Interviewer: What surface does the binder cover on this target, a DUF669 domain-containing protein?

Designer: It spans a short helix, neighbouring strands and several loops, where aromatic side chains lie among charged ones. Both the structures and the changes in binding we discuss are computed, not measured.

Interviewer: The target sequence is: MSEDIRGKEMDWDDEVAVNKYTLLPEGDYDFVVESFERGRYEGGDKVPPCKRALLKIRVDAPEGTTVMTESLFLYKGMEWKLAEFFLSLGAEEVNGHVKMNWQMVPQATGRARIEVTSDRKDPEKKYNHVKNYLPKPKKTFKAGDF

The starting design, a 78-residue minibinder, is: SREEILEALASRIAFLENQFDSAEMFIQEYERRQQEGGGGGEEEEEEERMFQEAKQKRRQVVDRLRDLKKAYRRIAAQ

How do its helices sit?

Designer: The first runs past target Leu87, Trp80 and the loop around Lys46. The second returns past target Phe73 and Lys81. Each candidate mutates the binder and is compared with the baseline, the best design so far.

Interviewer: We begin with G38E and M50R. Loop residue Gly38 grazes target Asp45 and Lys46, while Met50, in the second helix, rests against target Val47, Phe73 and Met78. What happens?

Designer: A large predicted loss, with no reliable placement of the binder. Arginine may put a charge into a hydrophobic patch, though losing the flexible glycine could also matter.

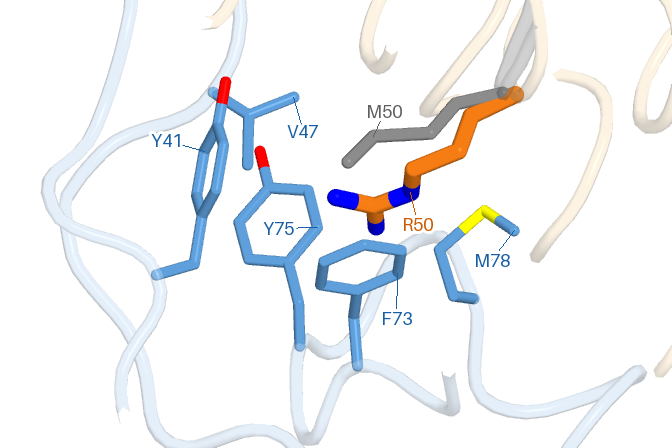
Binder mutation M50R, overlaid on the baseline pose near target Val47, Phe73 and Met78, with the old side chain gray, the new orange and target residues blue. Only one of the repeated predictions is pictured each time, with dashes for its possible hydrogen bonds; the discussion ignores those that don't recur across predictions.

Interviewer: What about S11Y and R33E in the first helix? Ser11 brushes target Glu93, and Arg33 contacts target Lys46 and hydrogen-bonds to the Asp45 backbone.

Designer: That is a predicted loss. Tyr11 bonds to the backbone of target Glu93, but Glu33 hardly reaches the target, and binder Gly39 loses its bond to Asp45. Added negative charge may unsettle that region.

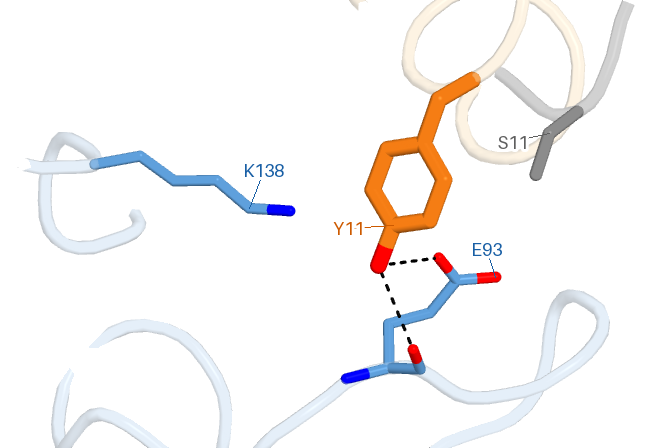
Binder mutation S11Y near target Glu93 and Lys138.

Interviewer: And M25G with R33H? Met25 leans on target Lys76, and Arg33 has that Asp45 backbone bond.

Designer: The prediction is essentially unchanged, so the baseline stays. Gly25 makes no lasting contact, and His33 keeps only the contact with target Lys46. Neither lost interaction seems essential.

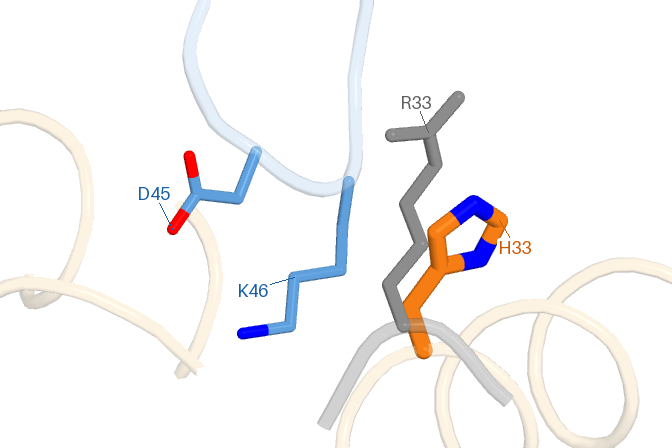
Binder mutation R33H beside target Asp45 and Lys46.

Interviewer: Take S22A and E53F. Ser22 and Glu53 touch target Trp80 from different helices. The serine also bonds to the target's Lys76 backbone, and the glutamate forms a salt bridge with its Lys81.

Designer: The predicted loss is large. Ala22 still touches Trp80, and Phe53 lies against target Trp80, Lys81 and His129. Neither can make the old polar interactions, and the extra packing apparently cannot compensate.

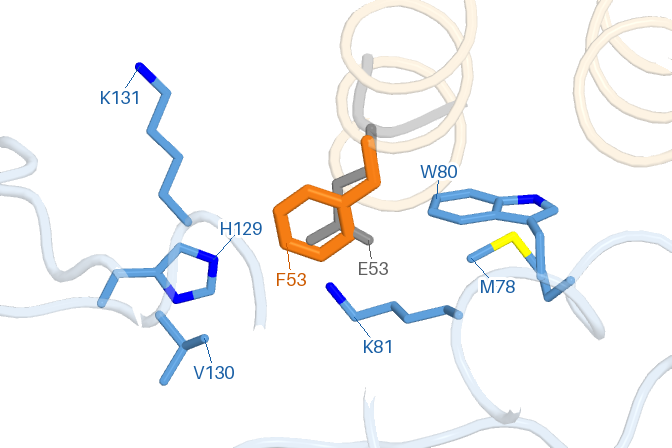
Binder mutation E53F near target Trp80, Lys81 and His129.

Interviewer: How about A54M and K57R in the second helix? Ala54 skims target Trp80, while Lys57 lies against it and pairs with target Glu84.

Designer: They bring a large predicted loss and no trustworthy pose. Both side chains grow, so crowding around the tryptophan is plausible.

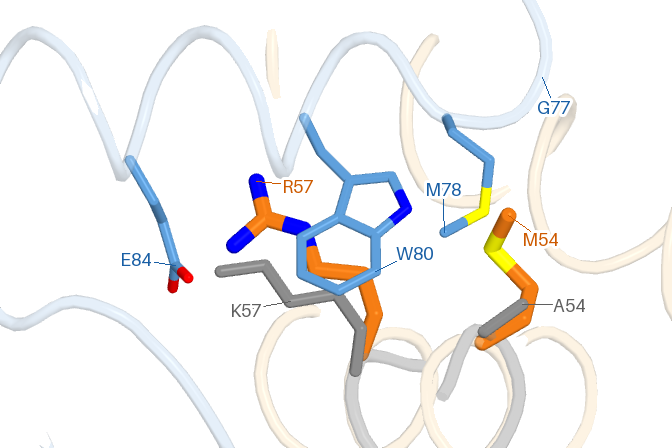
Binder mutations K57R and A54M near target Trp80 and Glu84.

Interviewer: Next come A14R and E53Q. Ala14 has no lasting target contact, and Glu53 touches target Trp80 and pairs with Lys81.

Designer: This predicted gain makes both part of the baseline. Arg14 remains out of contact. Gln53 keeps Trp80 and hydrogen-bonds to target Lys81 and the Val130 backbone. An amide can donate as well as accept hydrogen bonds, which may suit this spot, although the mutations are not tested separately.

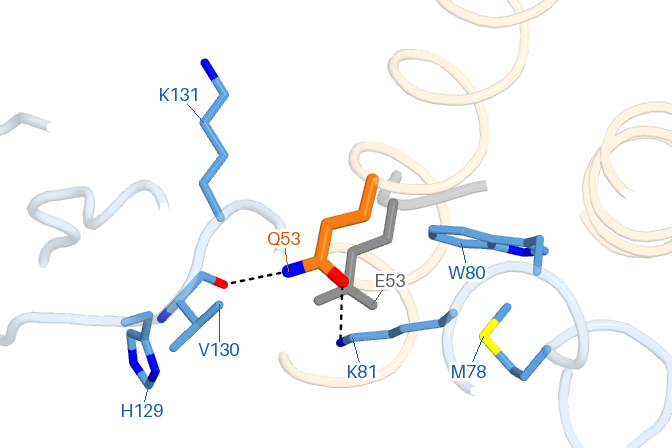
Binder mutation E53Q near target Trp80, Lys81 and Val130.

Interviewer: What of S22G and R64V? Ser22 now bonds to the backbone of target Lys76, Glu79 and Trp80, while Arg64 just reaches target Phe146.

Designer: Together they give a predicted loss. Gly22 only brushes target Gly77 and Trp80, and Val64 has no lasting contact. Glycine lacks the hydroxyl and tends to destabilize helices, either of which could contribute.

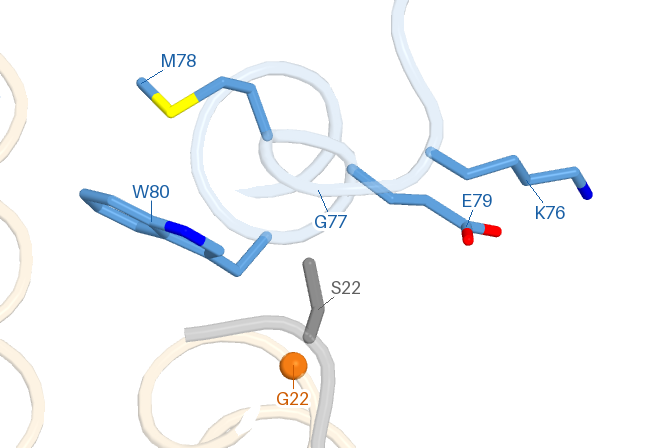
Binder mutation S22G beside target Lys76, Glu79 and Trp80.

Interviewer: Consider Q53G and K57N. Both old residues touch target Trp80, with Gln53 bonding to target Lys81 and Val130, and Lys57 to Glu84.

Designer: A predicted loss follows. Asn57 still meets the tryptophan and Gly53 grazes it, but those hydrogen bonds and the salt bridge disappear. The replacements are probably too short.

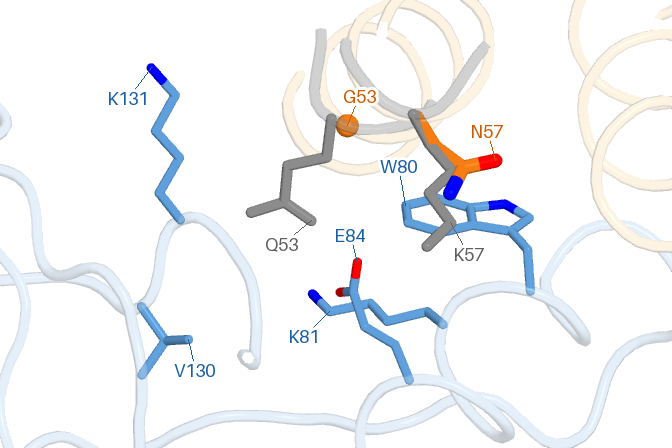
Binder mutations Q53G and K57N near target Trp80, Lys81, Glu84 and Val130.

Interviewer: And L16I with E45R? Leu16 has no regular target contact. Glu45, early in the second helix, sits near target Asp119 and bonds to the Arg120 backbone.

Designer: The result is a predicted loss. Ile16 stays out of contact, while Arg45 loses the bond and puts positive charge beside target Arg120. Repulsion is a likely contributor.

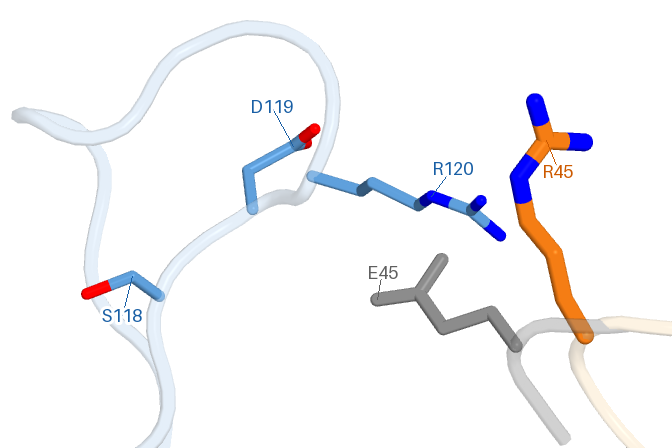
Binder mutation E45R near target Asp119 and Arg120.

Interviewer: What do R12Q and M25L do? Arg12 lightly touches target Glu93 and Ala143, and Met25 rests on target Lys76.

Designer: There is no appreciable predicted change, and neither is kept. Gln12 loses those light contacts, while Leu25 takes over against Lys76. Both positions appear fairly tolerant.

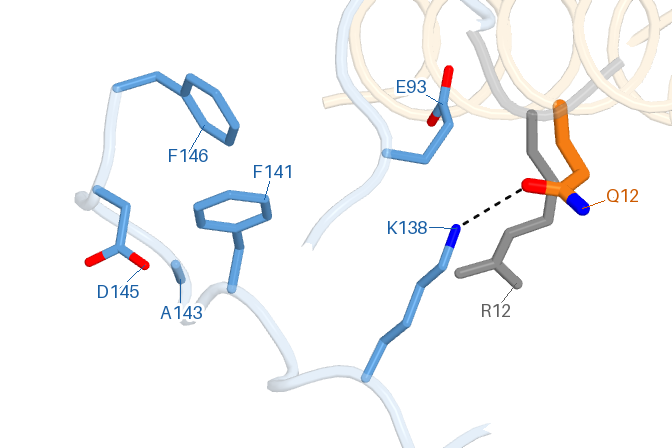
Binder mutation R12Q near target Glu93 and Ala143.

Interviewer: Now N18K and Q34E, both in the first helix. Asn18 skims target Gly96 and His97, and Gln34 hydrogen-bonds to target Lys46.

Designer: They yield a predicted gain and join the baseline. Lys18 skims the same residues, while Glu34 forms a salt bridge with target Lys46. That pairing may outweigh repulsion from the target's nearby Asp45, though Lys18 could also help.

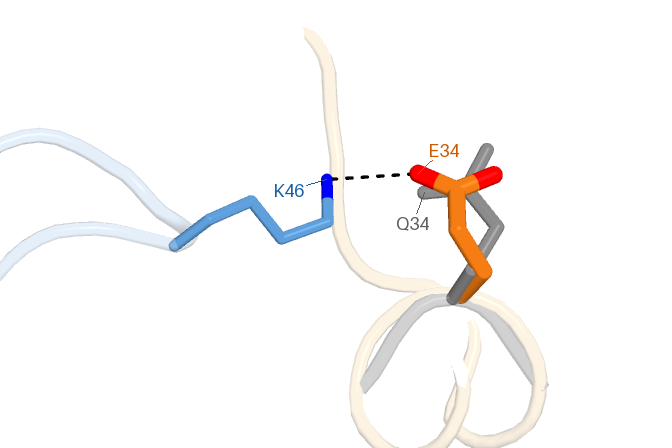
Binder mutation Q34E beside target Lys46.

Interviewer: How do A8S, E43H and M50F fare? Ala8 grazes target Phe146, loop residue Glu43 touches target Tyr41, and Met50 lies against target Phe73 and Met78.

Designer: We get a predicted gain, and all three carry forward. Ser8 has no lasting contact. His43 keeps Tyr41 and adds a hydrogen bond to target Glu42. Phe50 keeps its hydrophobic partners and reaches target Lys81. The ring may fill that patch better, but the credit cannot be divided.

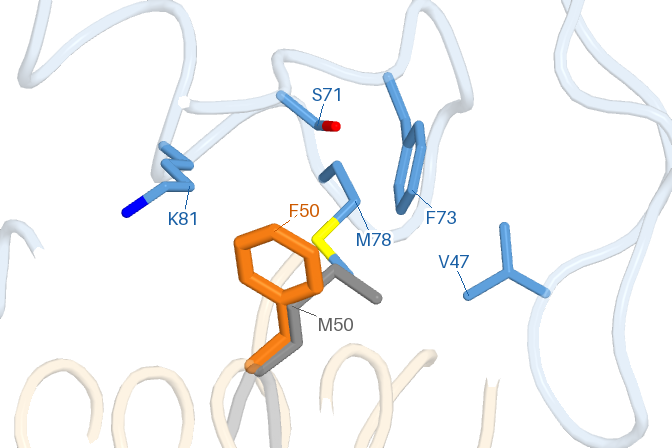
Binder mutation M50F near target Phe73, Met78 and Lys81.

Interviewer: What about E47Q and R49Y in the second helix? Glu47 hydrogen-bonds to target Tyr41 and the backbone from Asp45 to Val47. Arg49 leans on target His129.

Designer: A large predicted loss, leaving the pose uncertain. A carboxylate is well suited to gathering backbone NH groups, and glutamine may be a poor substitute. The tyrosine could also be responsible.

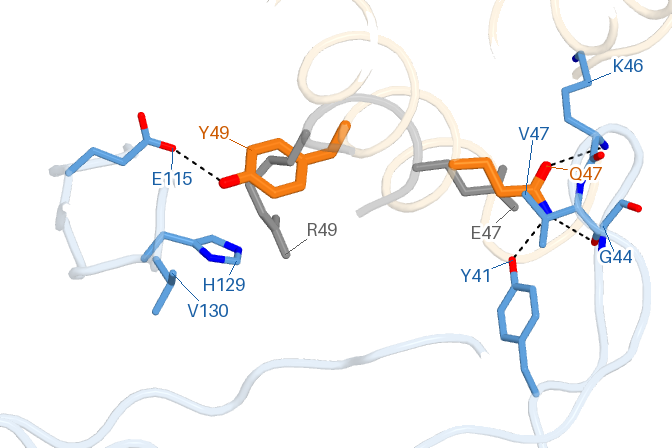
Binder mutations E47Q and R49Y near target Tyr41, Lys46, Val47 and His129.

Interviewer: Take S11N and S22H. Ser11 now bonds to target Glu93 and the Gly96 backbone, and Ser22 to the target backbone around Trp80.

Designer: These produce a large predicted loss. Asn11 merely brushes target Glu93 and Asn95. His22 bonds to target Glu79 but gives up the backbone bonds, suggesting that the ring cannot fit where the hydroxyl does.

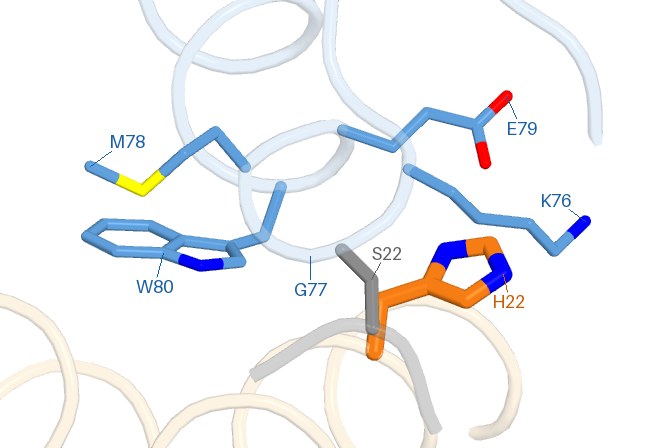
Binder mutation S22H beside target Lys76, Glu79 and Trp80.

Interviewer: And I5V, F15K and K57H? Ile5 touches target Phe141, and Phe15 nestles among target Ala83, Leu87, Glu93, Gly96 and Val98. Lys57 pairs with target Glu84.

Designer: The model predicts a large loss. Val5 loses contact, Lys15 retains only Glu93, and His57 touches target Trp80 without the salt bridge. Vacating the hydrophobic patch around Leu87 is probably costly, though it is not the only change.

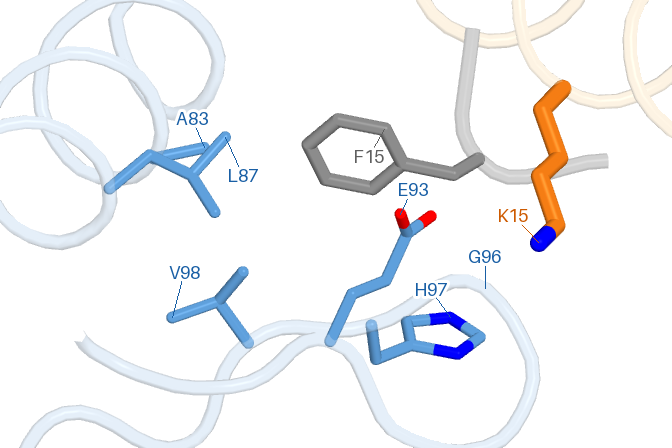
Binder mutation F15K near target Ala83, Leu87, Glu93 and Val98.

Interviewer: What happens with F26I and Y30F in the first helix? Phe26 covers target Val47, Gly77 and Met78, and Tyr30 lies along target Lys46.

Designer: The predicted loss is large. Ile26 trades target Val47 for Tyr75, while Phe30 touches both Lys46 and Val47. Ring shape at 26 or the hydroxyl at 30 may matter, but the contacts do not readily explain the size.

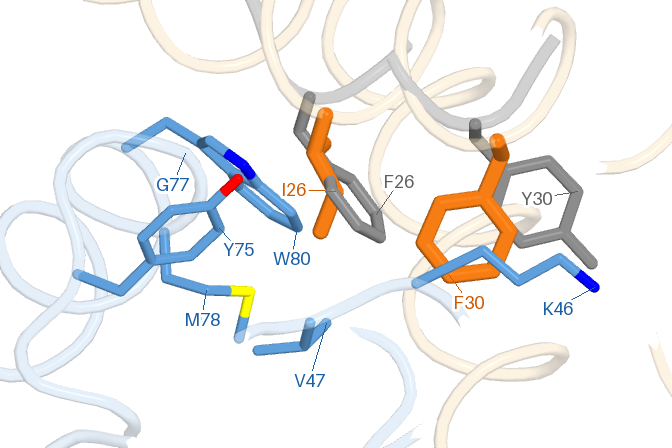
Binder mutations F26I and Y30F near target Lys46, Val47, Tyr75 and Met78.

Interviewer: Consider E46D and A54E. Binder Glu46 hydrogen-bonds to target Ser71, and Ala54 sits against target Trp80.

Designer: That means a large predicted loss, without a dependable pose. Aspartate may fall short of the serine, and glutamate, like methionine earlier, may crowd the tryptophan.

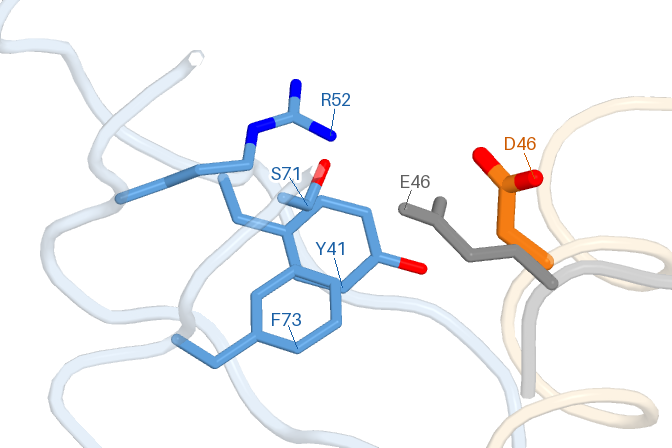
Binder mutation E46D near target Arg52, Ser71 and Phe73.

Interviewer: And S22V with R49H? Ser22 has its bonds to the target's Lys76, Glu79 and Trp80 backbone, and Arg49 rests on target His129.

Designer: Here the prediction is a large loss. His49 adds a hydrogen bond to His129, but Val22 touches target Gly77, Glu79 and Trp80 without bonding to them. Every replacement for Ser22 accompanies a predicted loss, which suggests its hydroxyl matters, although each comes with another mutation.

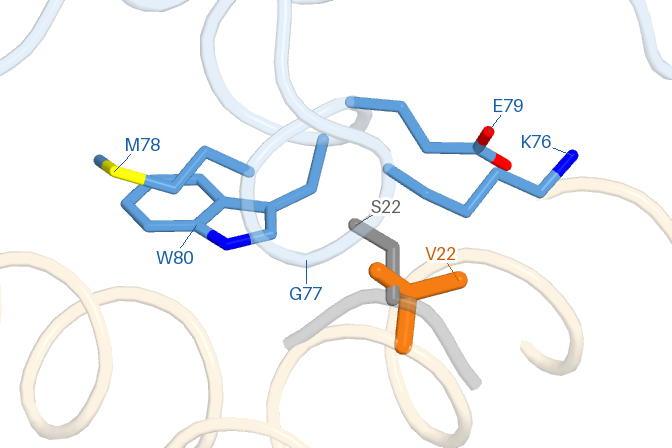
Binder mutation S22V near target Gly77, Glu79 and Trp80.

Interviewer: Which design is best overall?

Designer: The one carrying A8S, A14R, N18K, Q34E, E43H, M50F and E53Q. It shows a large predicted gain over the start, with a confidently modelled interface.

Its sequence is: SREEILESLASRIRFLEKQFDSAEMFIQEYERREQEGGGGGEHEEEEERFFQQAKQKRRQVVDRLRDLKKAYRRIAAQ

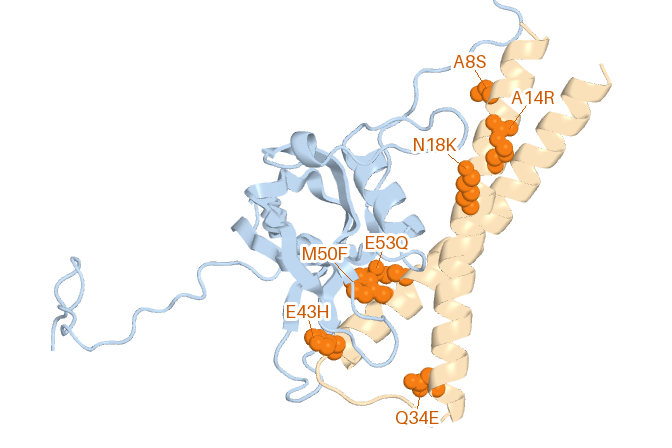
The final complex, with the target pale blue, the binder pale orange and side chains that differ from the start as orange spheres.

Interviewer: So what does this target want from a binder?

Designer: The predictions favor aromatic residues on its hydrophobic patches: binder Phe15 by target Leu87, Phe26 by Val47 and Met78, and Phe50 by Phe73. Around target Trp80, they favor a small hydroxyl at binder position 22, an amide at 53, alanine at 54 and lysine at 57 to reach Glu84. They also favor binder glutamates at 34 for target Lys46, 45 for Arg120, 46 for Ser71 and 47 for the loop backbone.

Since the mutations come in groups, these preferences are inferences. The predictions argue against charges in the hydrophobic patches, bulk at binder positions 22 and 54, positive charge facing target Arg120, and trading well-placed hydrogen bonds for packing alone.